The target is the GrdX protein from Coprothermobacter.

Target sequence: MVVTNNKKVLETYPNQVQFIEGSVLDVFLQCEQLLKEGYDLVTHPLSGNLQVSKTPFKSVVLERSNENVQPKSLELIRLCIEKVKEGQPISYPDAVLEDFAFLDLELIKEPLEELL

Starting binder: SPAYTKEQLRELIKQVAIIIINAPFINGGAAEKVKRNVFEFLKERVKNFPELYEEYKEVEKLLQ

Computed backbone of the complex, before any changes:
């Protein structure tokens, strides 16, 4: 399963997506909730961008676990939440948004497809 | 290609460089495919901005 605000990801994997109409912060808050419910991270929430507040889209791959809540995954998502809150979002033209949406999709394609 | 400003393209170059540097820590053996895909994507956009060619070449060096 992938939690995302990226419509390109929704269009590519319509049956694997929990779509978030919102910001990157909203994506991370949903990931935190799923981690509390026994999901675990398959992909790293920062996925190659430490300035996460400047990224308009984020996709995080999770899978259900039969284990207890993973404390390190919770610590990680909470750090990501704080990082995105610290920054100021940037507004981009539609053409630039399309390119960021493409890059976000590329980061999670293979991890997501390995679960199918 | 999209109508980028020079500043917007410089930010895109930085984002691609970050992805390439961190690809080995992203799940699976797909790191090399991801690196090539995002580099080819960048290559297409930089064609129209010769003043950014040195920055583009620094990203190219990150491919191993």
């Amino acid at each position: 399963m992938v939690v995302t605000n990226n419509k390109k990801v929704l269009e590519t994997y319509p049956n694997q997506v929990q779509f978030i109409e919102g910001s990157v912060l909203d994506v991370f808050l949903q990931c935190e909730q799923l981690l509390k419910e026994g999901y675990d991270l398959v992909t790293h929430p920062l996925s190659g961008n430490l300035q996460v507040s400047k990224t308009p889209f984020k996709s995080v791959v999770l899978e259900r676990s039969n284990e207890n809540v993973q404390p390190k995954s919770l610590e990680l998502i909470r750090l990501c939440i704080e990082k995105v809150k610290e920054g100021q979002p940037i507004s981009y033209p539609d053409a630039v948004l399309e390119d960021f949406a493409f890059l976000d999709l590329e980061l999670i394609k293979e991890p997501l497809e390995e679960l199918l | 290609s999209p109508a980028y400003t020079k500043e917007q393209l410089r930010e895109l170059i930085k984002q691609v460089a970050i992805i390439i540097i961190n690809a080995p820590f992203i799940n699976g053996g797909a790191a090399e495919k991801v690196k090539r895909n995002v580099f080819e994507f960048l290559k297409e956009r930089v064609k129209n901005f010769p003043e950014l060619y040195e920055e583009y070449k620094e990203v190219e060096k990150l491919l191993q």

All structures and binding changes described here are computed predictions, not laboratory measurements.

The first variant is I18→A/V38→A/F41→Y/R45→N, spanning binder helices 1 and 2. Its parent, the starting design, has no reliable placement on the target, so the old residues have no assignable contacts. Predicted affinity declines. The variant is just as uncertainly placed, leaving the loss unexplained.

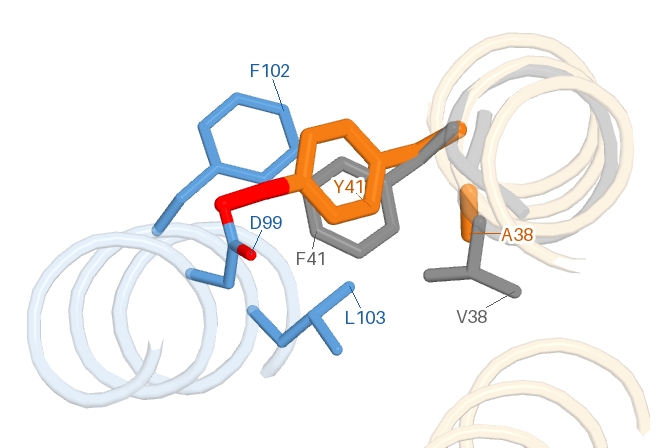
F41→Y and V38→A with target D99, F102 and L103; old side chains are gray, new ones orange and target residues blue. Throughout, dashed lines are the polar contacts of just the one model drawn; the description keeps to bonds found in a majority of the models.

N22→I makes a polar site in helix 1 hydrophobic, again with no known contacts to lose. The variant shows essentially unchanged predicted binding. Its position on the target remains unresolved, and it is not kept.

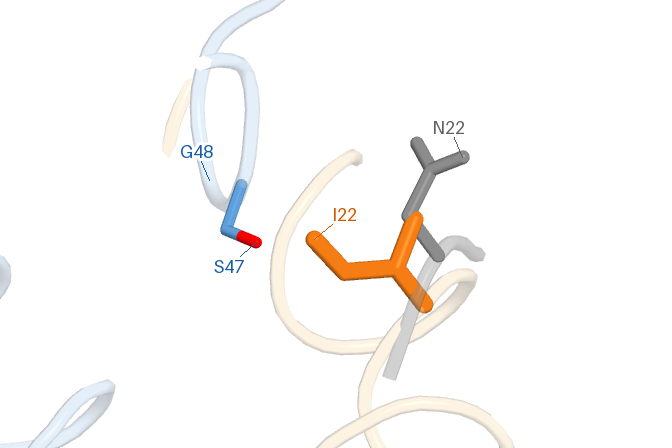
N22→I with target S47 and G48.

P2→W puts a large aromatic residue in the N-terminal loop, where the proline has no established partner. Following this replacement, modelled binding is about the same. W2 makes no consistent contact with the target, and the parent stays.

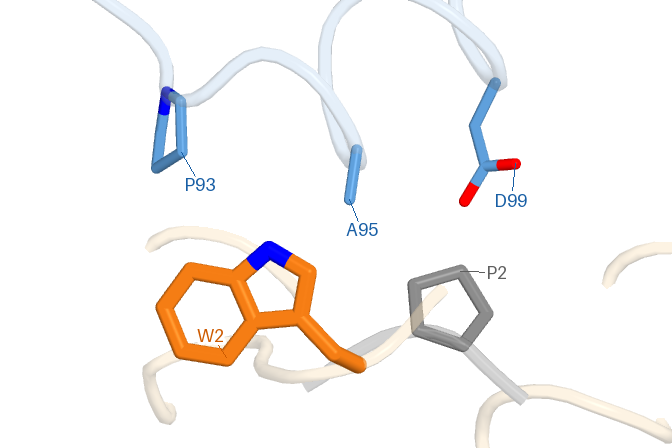
P2→W with target P93, A95 and D99.

I26→V/K33→I/N37→L/R45→I shortens a residue in the loop between the helices and makes three polar sites in helix 2 hydrophobic, all without defined contacts. With these replacements, the binder is expected to bind more loosely. No dependable binding mode emerges to show why.

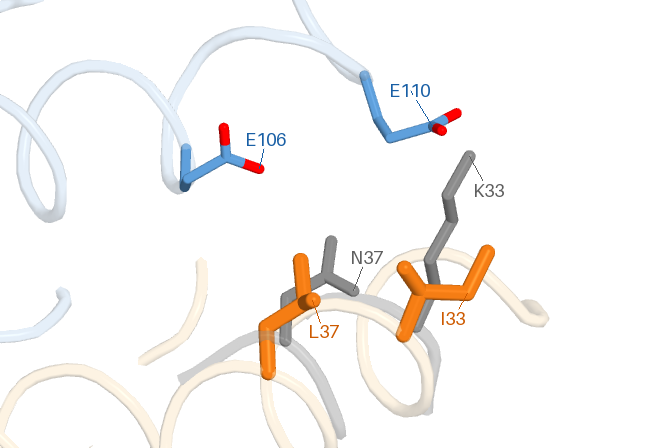
N37→L and K33→I with target E106 and E110.

I18→V/R45→Y trims a side chain in helix 1 and swaps a positive charge for a ring in helix 2, still in the unplaced parent. Computed affinity declines. The contacts remain unknown, and neither replacement can be singled out.

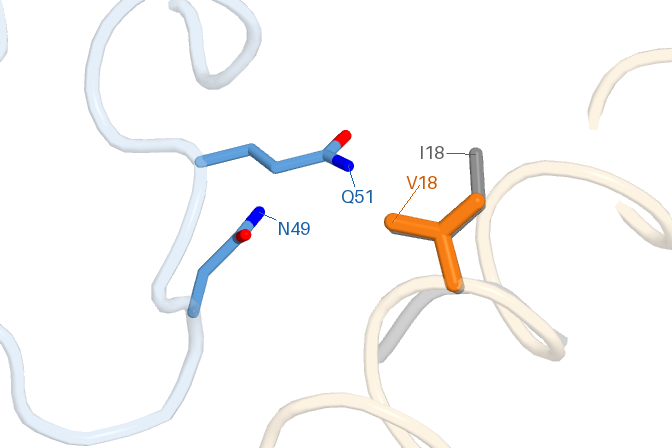
I18→V with target N49 and Q51, the old binder overlaid on the new pose.

I18→D/F41→L replaces two hydrophobic residues of unknown contacts with an acid and a smaller aliphatic side chain. The variant shows greatly improved predicted binding and becomes the parent. The binder now has a defined position: L41 packs against D99, F102 and L103 on a target helix, while D18 grazes the target's G48, N49 and L50 loop. Leucine may fit the helical surface better, and aspartate may suit the loop's polar backbone, but this variant cannot separate the two.

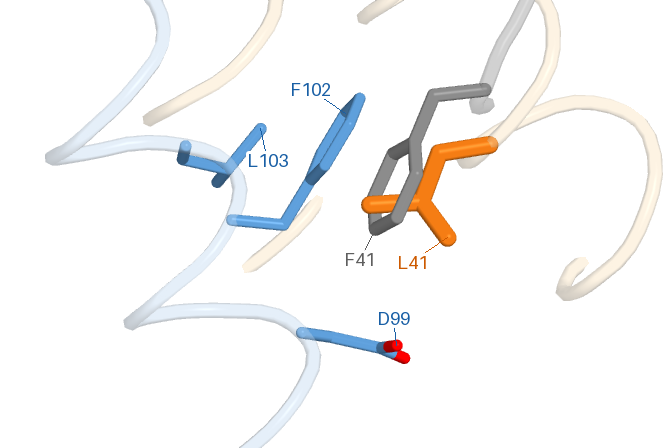
F41→L with target D99, F102 and L103.

I19→L alters a helix 1 residue that rests on target L103 and L107. Following it, predicted binding is sharply reduced. L19 keeps L107 but trades L103 for G48, and the binder's central loop loses its contacts with target S47 and L107. The two side chains are the same size, so isoleucine's branching probably matters for reaching L103.

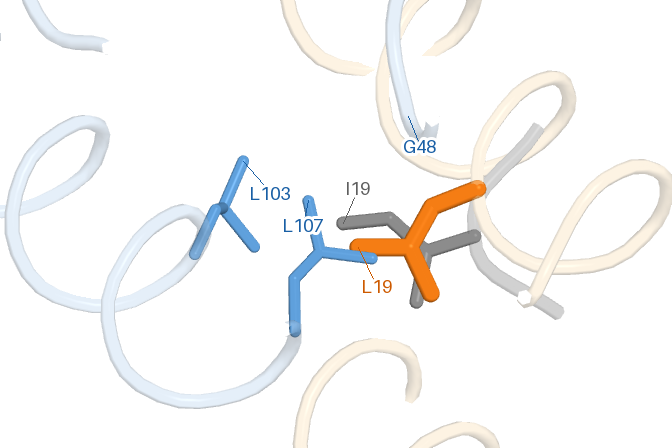
I19→L with target G48, L103 and L107.

Y4→F/D18→R changes the N-terminal tyrosine, which packs against target V96 and D99 and hydrogen-bonds to D99, along with the aspartate beside the target's G48 loop. The resulting binder is expected to bind far more loosely. F4 keeps the packing but lacks the hydroxyl for the hydrogen bond. R18 only brushes target G48, N49 and Q51, and binder Q15 leaves target N49. Either the missing bond or the longer, oppositely charged side chain could be responsible.

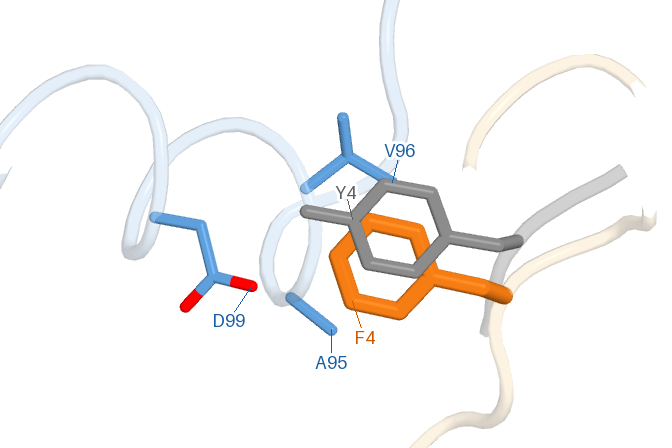
Y4→F with target A95, V96 and D99.

R45→S changes the helix 2 arginine that forms a salt bridge with target D99. Predicted affinity falls steeply, and the binder can no longer be placed with confidence. Serine has neither the reach nor the charge for that bridge, which suggests the pairing is an anchor. The earlier asparagine, isoleucine and tyrosine variants at this site fit that reading, though each carries other replacements.

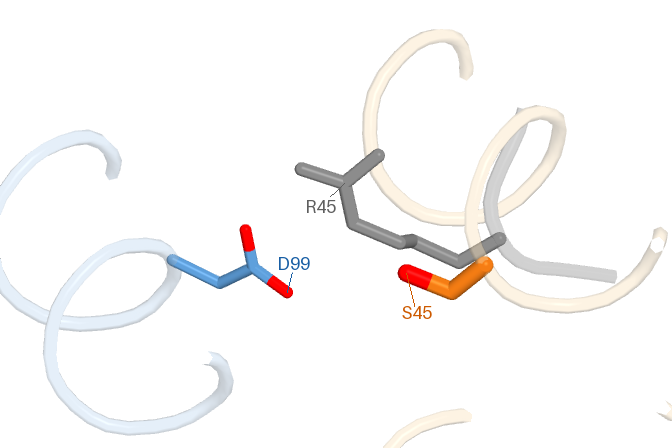
R45→S with target D99.

N37→F replaces a helix 2 asparagine that lies against target E106 and hydrogen-bonds to it. The variant shows much weaker modelled binding and has no settled position. A phenyl ring cannot donate that hydrogen bond, and its bulk may crowd the neighbouring target helix.

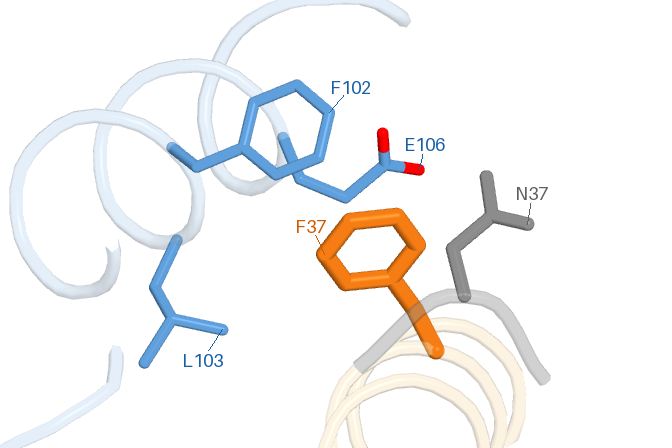
N37→F with target F102, L103 and E106.

E11→I changes a helix 1 glutamate that packs against target K54. Following this replacement, predicted binding is enhanced, and the variant becomes the parent. I11 keeps K54, adds packing against target F100, and hydrogen-bonds through its backbone to target Q51. Nearby, binder K14 meets target Q51, binder Q15 moves from target N49 to L103, and binder D18 bonds to the backbone of target L50. The central loop gives up target S47 and L107, as it does with I19→L, so those contacts seem dispensable. A hydrophobic side chain beside F100 probably seats helix 1 better than a charged one.

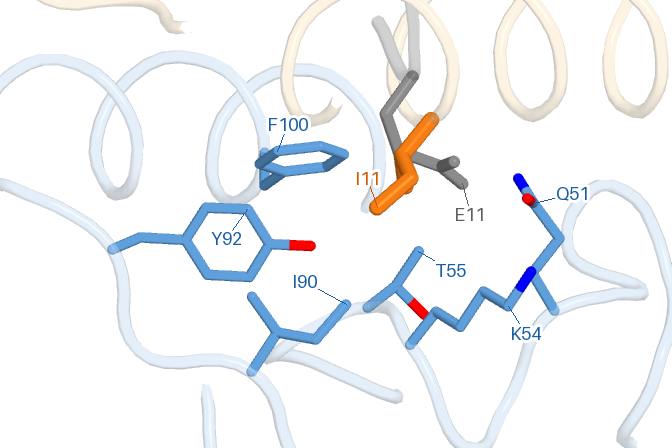
E11→I with target Q51, K54, T55, I90, Y92 and F100.

I11→E/F25→Y restores the glutamate where isoleucine touches target Q51, K54 and F100, and adds a hydroxyl to a ring at the end of helix 1 that rests on target V42 and P111. The binder is now predicted to bind much more loosely. E11 retains only K54, the new contacts of binder K14, Q15 and D18 vanish, and Y25 finds no stable partner. The returning loop contacts and a salt bridge from binder K33 to target E110 do not compensate. This supports isoleucine at position 11, though Y25 may add to the loss.

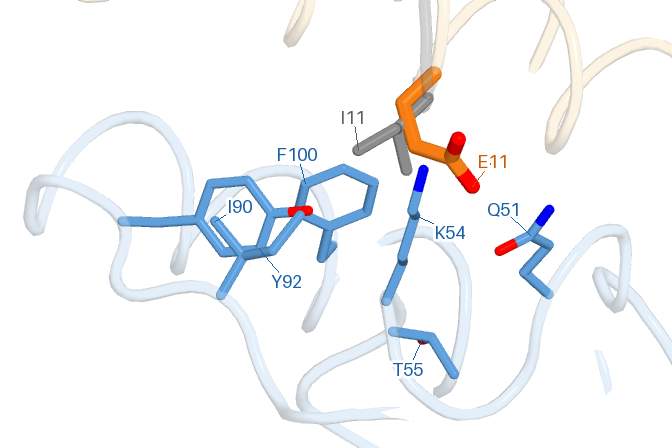
I11→E with target Q51, K54, T55, I90, Y92 and F100.

L9→M/P24→M/I26→S/A30→L changes two sites in helix 1, one in the central loop and one in helix 2. Of the old residues, only P24 reaches the target, lightly, at S47. Computed affinity improves, and all four replacements carry forward. S26 hydrogen-bonds to target E110 and L30 packs along target K109 and E110, while neither methionine makes a lasting contact. Binder Q8 gains a bond to the backbone of target S91, and binder N22 settles against target G48 and L107, although binder I19 and F25 lose target G48 and V42, respectively. The added grip around E110 is a plausible cause, but no replacement is tested alone.

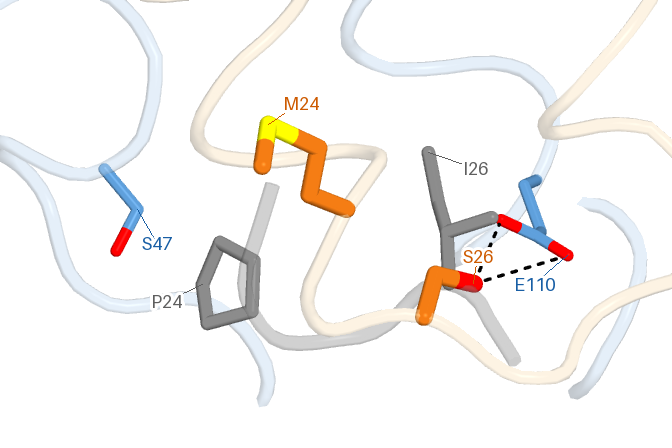
I26→S and P24→M with target S47 and E110.

L41→F restores the original ring where leucine packs against target D99, F102 and L103. The variant shows reduced predicted binding. F41 touches the same three residues, but binder N37 loses its packing on target F102 and E106, and binder N22 loses target G48. The larger ring likely holds helix 2 slightly off the target, which suggests leucine contributes to the earlier gain from I18→D/F41→L.

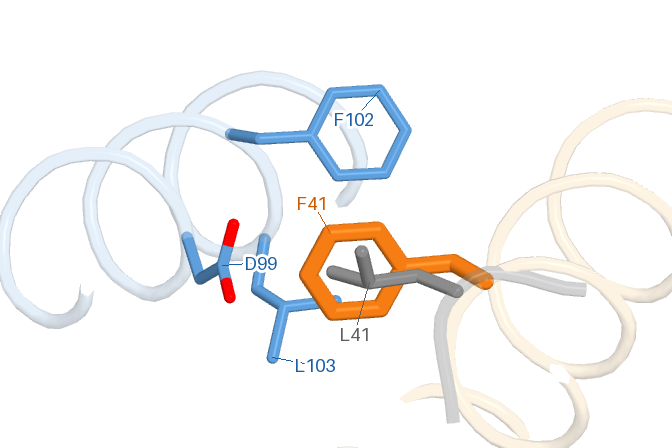
L41→F with target D99, F102 and L103.

V16→Q changes a helix 1 valine that sits against target L103. Following it, modelled binding is greatly reduced, and the binder's placement becomes uncertain. A longer, polar side chain is probably a poor fit in the hydrophobic cluster around that leucine.

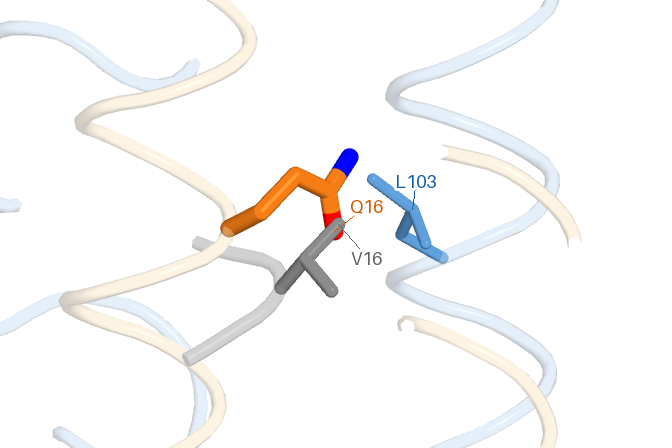
V16→Q with target L103.

E7→I/L12→W/L30→I/R45→F alters two residues in each of these helices. In the parent, E7 skims target I90, L12 packs against target F100 and L103, L30 lies along target K109 and E110, and R45 pairs with target D99. With this set, the binder is expected to bind far more loosely, and it has no trustworthy pose. Losing the salt bridge could suffice, given R45→S, and tryptophan may also be too large at position 12, but the individual effects are unknown.

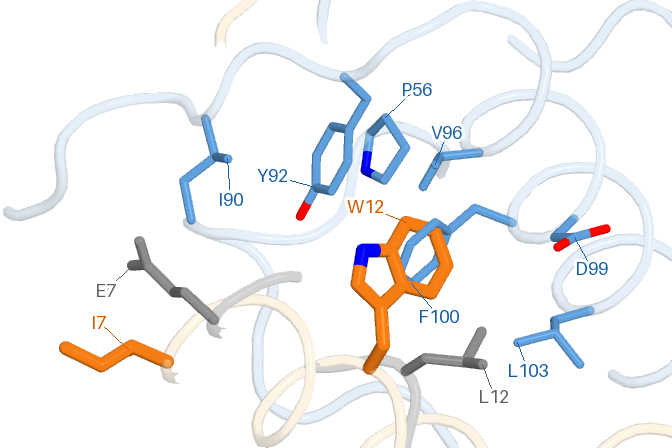
L12→W and E7→I with target P56, I90, Y92, V96, D99, F100 and L103, the variant overlaid on the parent's pose.

The best design overall is the starting binder with L9→M/E11→I/I18→D/P24→M/I26→S/A30→L/F41→L. It has a confidently modelled interface and far stronger predicted binding than the start.

Final binder: SPAYTKEQMRILIKQVADIIINAMFSNGGLAEKVKRNVFELLKERVKNFPELYEEYKEVEKLLQ

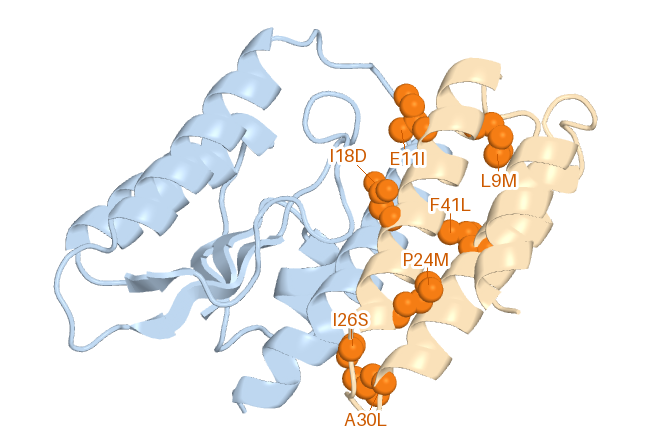
The final complex, with the target pale blue, the binder pale orange and side chains that differ from the start as orange spheres.

The predictions favor a binder that covers target F100, F102, L103 and L107 with closely fitted aliphatic side chains. Binder I11, L12, V16, I19, V38 and L41 supply these, and single replacements support isoleucine at 11 and 19, valine at 16 and leucine at 41.

Around that core, they favor polar partners for the target's acids: arginine at binder position 45 for D99, and asparagine at 37 for E106. With less direct evidence, they also favor binder Y4 bonding to target D99, binder S26 and the backbone of G28 and G29 bonding to target E110, binder L30 along target K109 and E110, and binder D18 at the backbone of target L50.

The changes to avoid are polar side chains at binder positions 11 and 16, phenylalanine at 37 or 41, leucine at 19, and loss of the arginine at 45.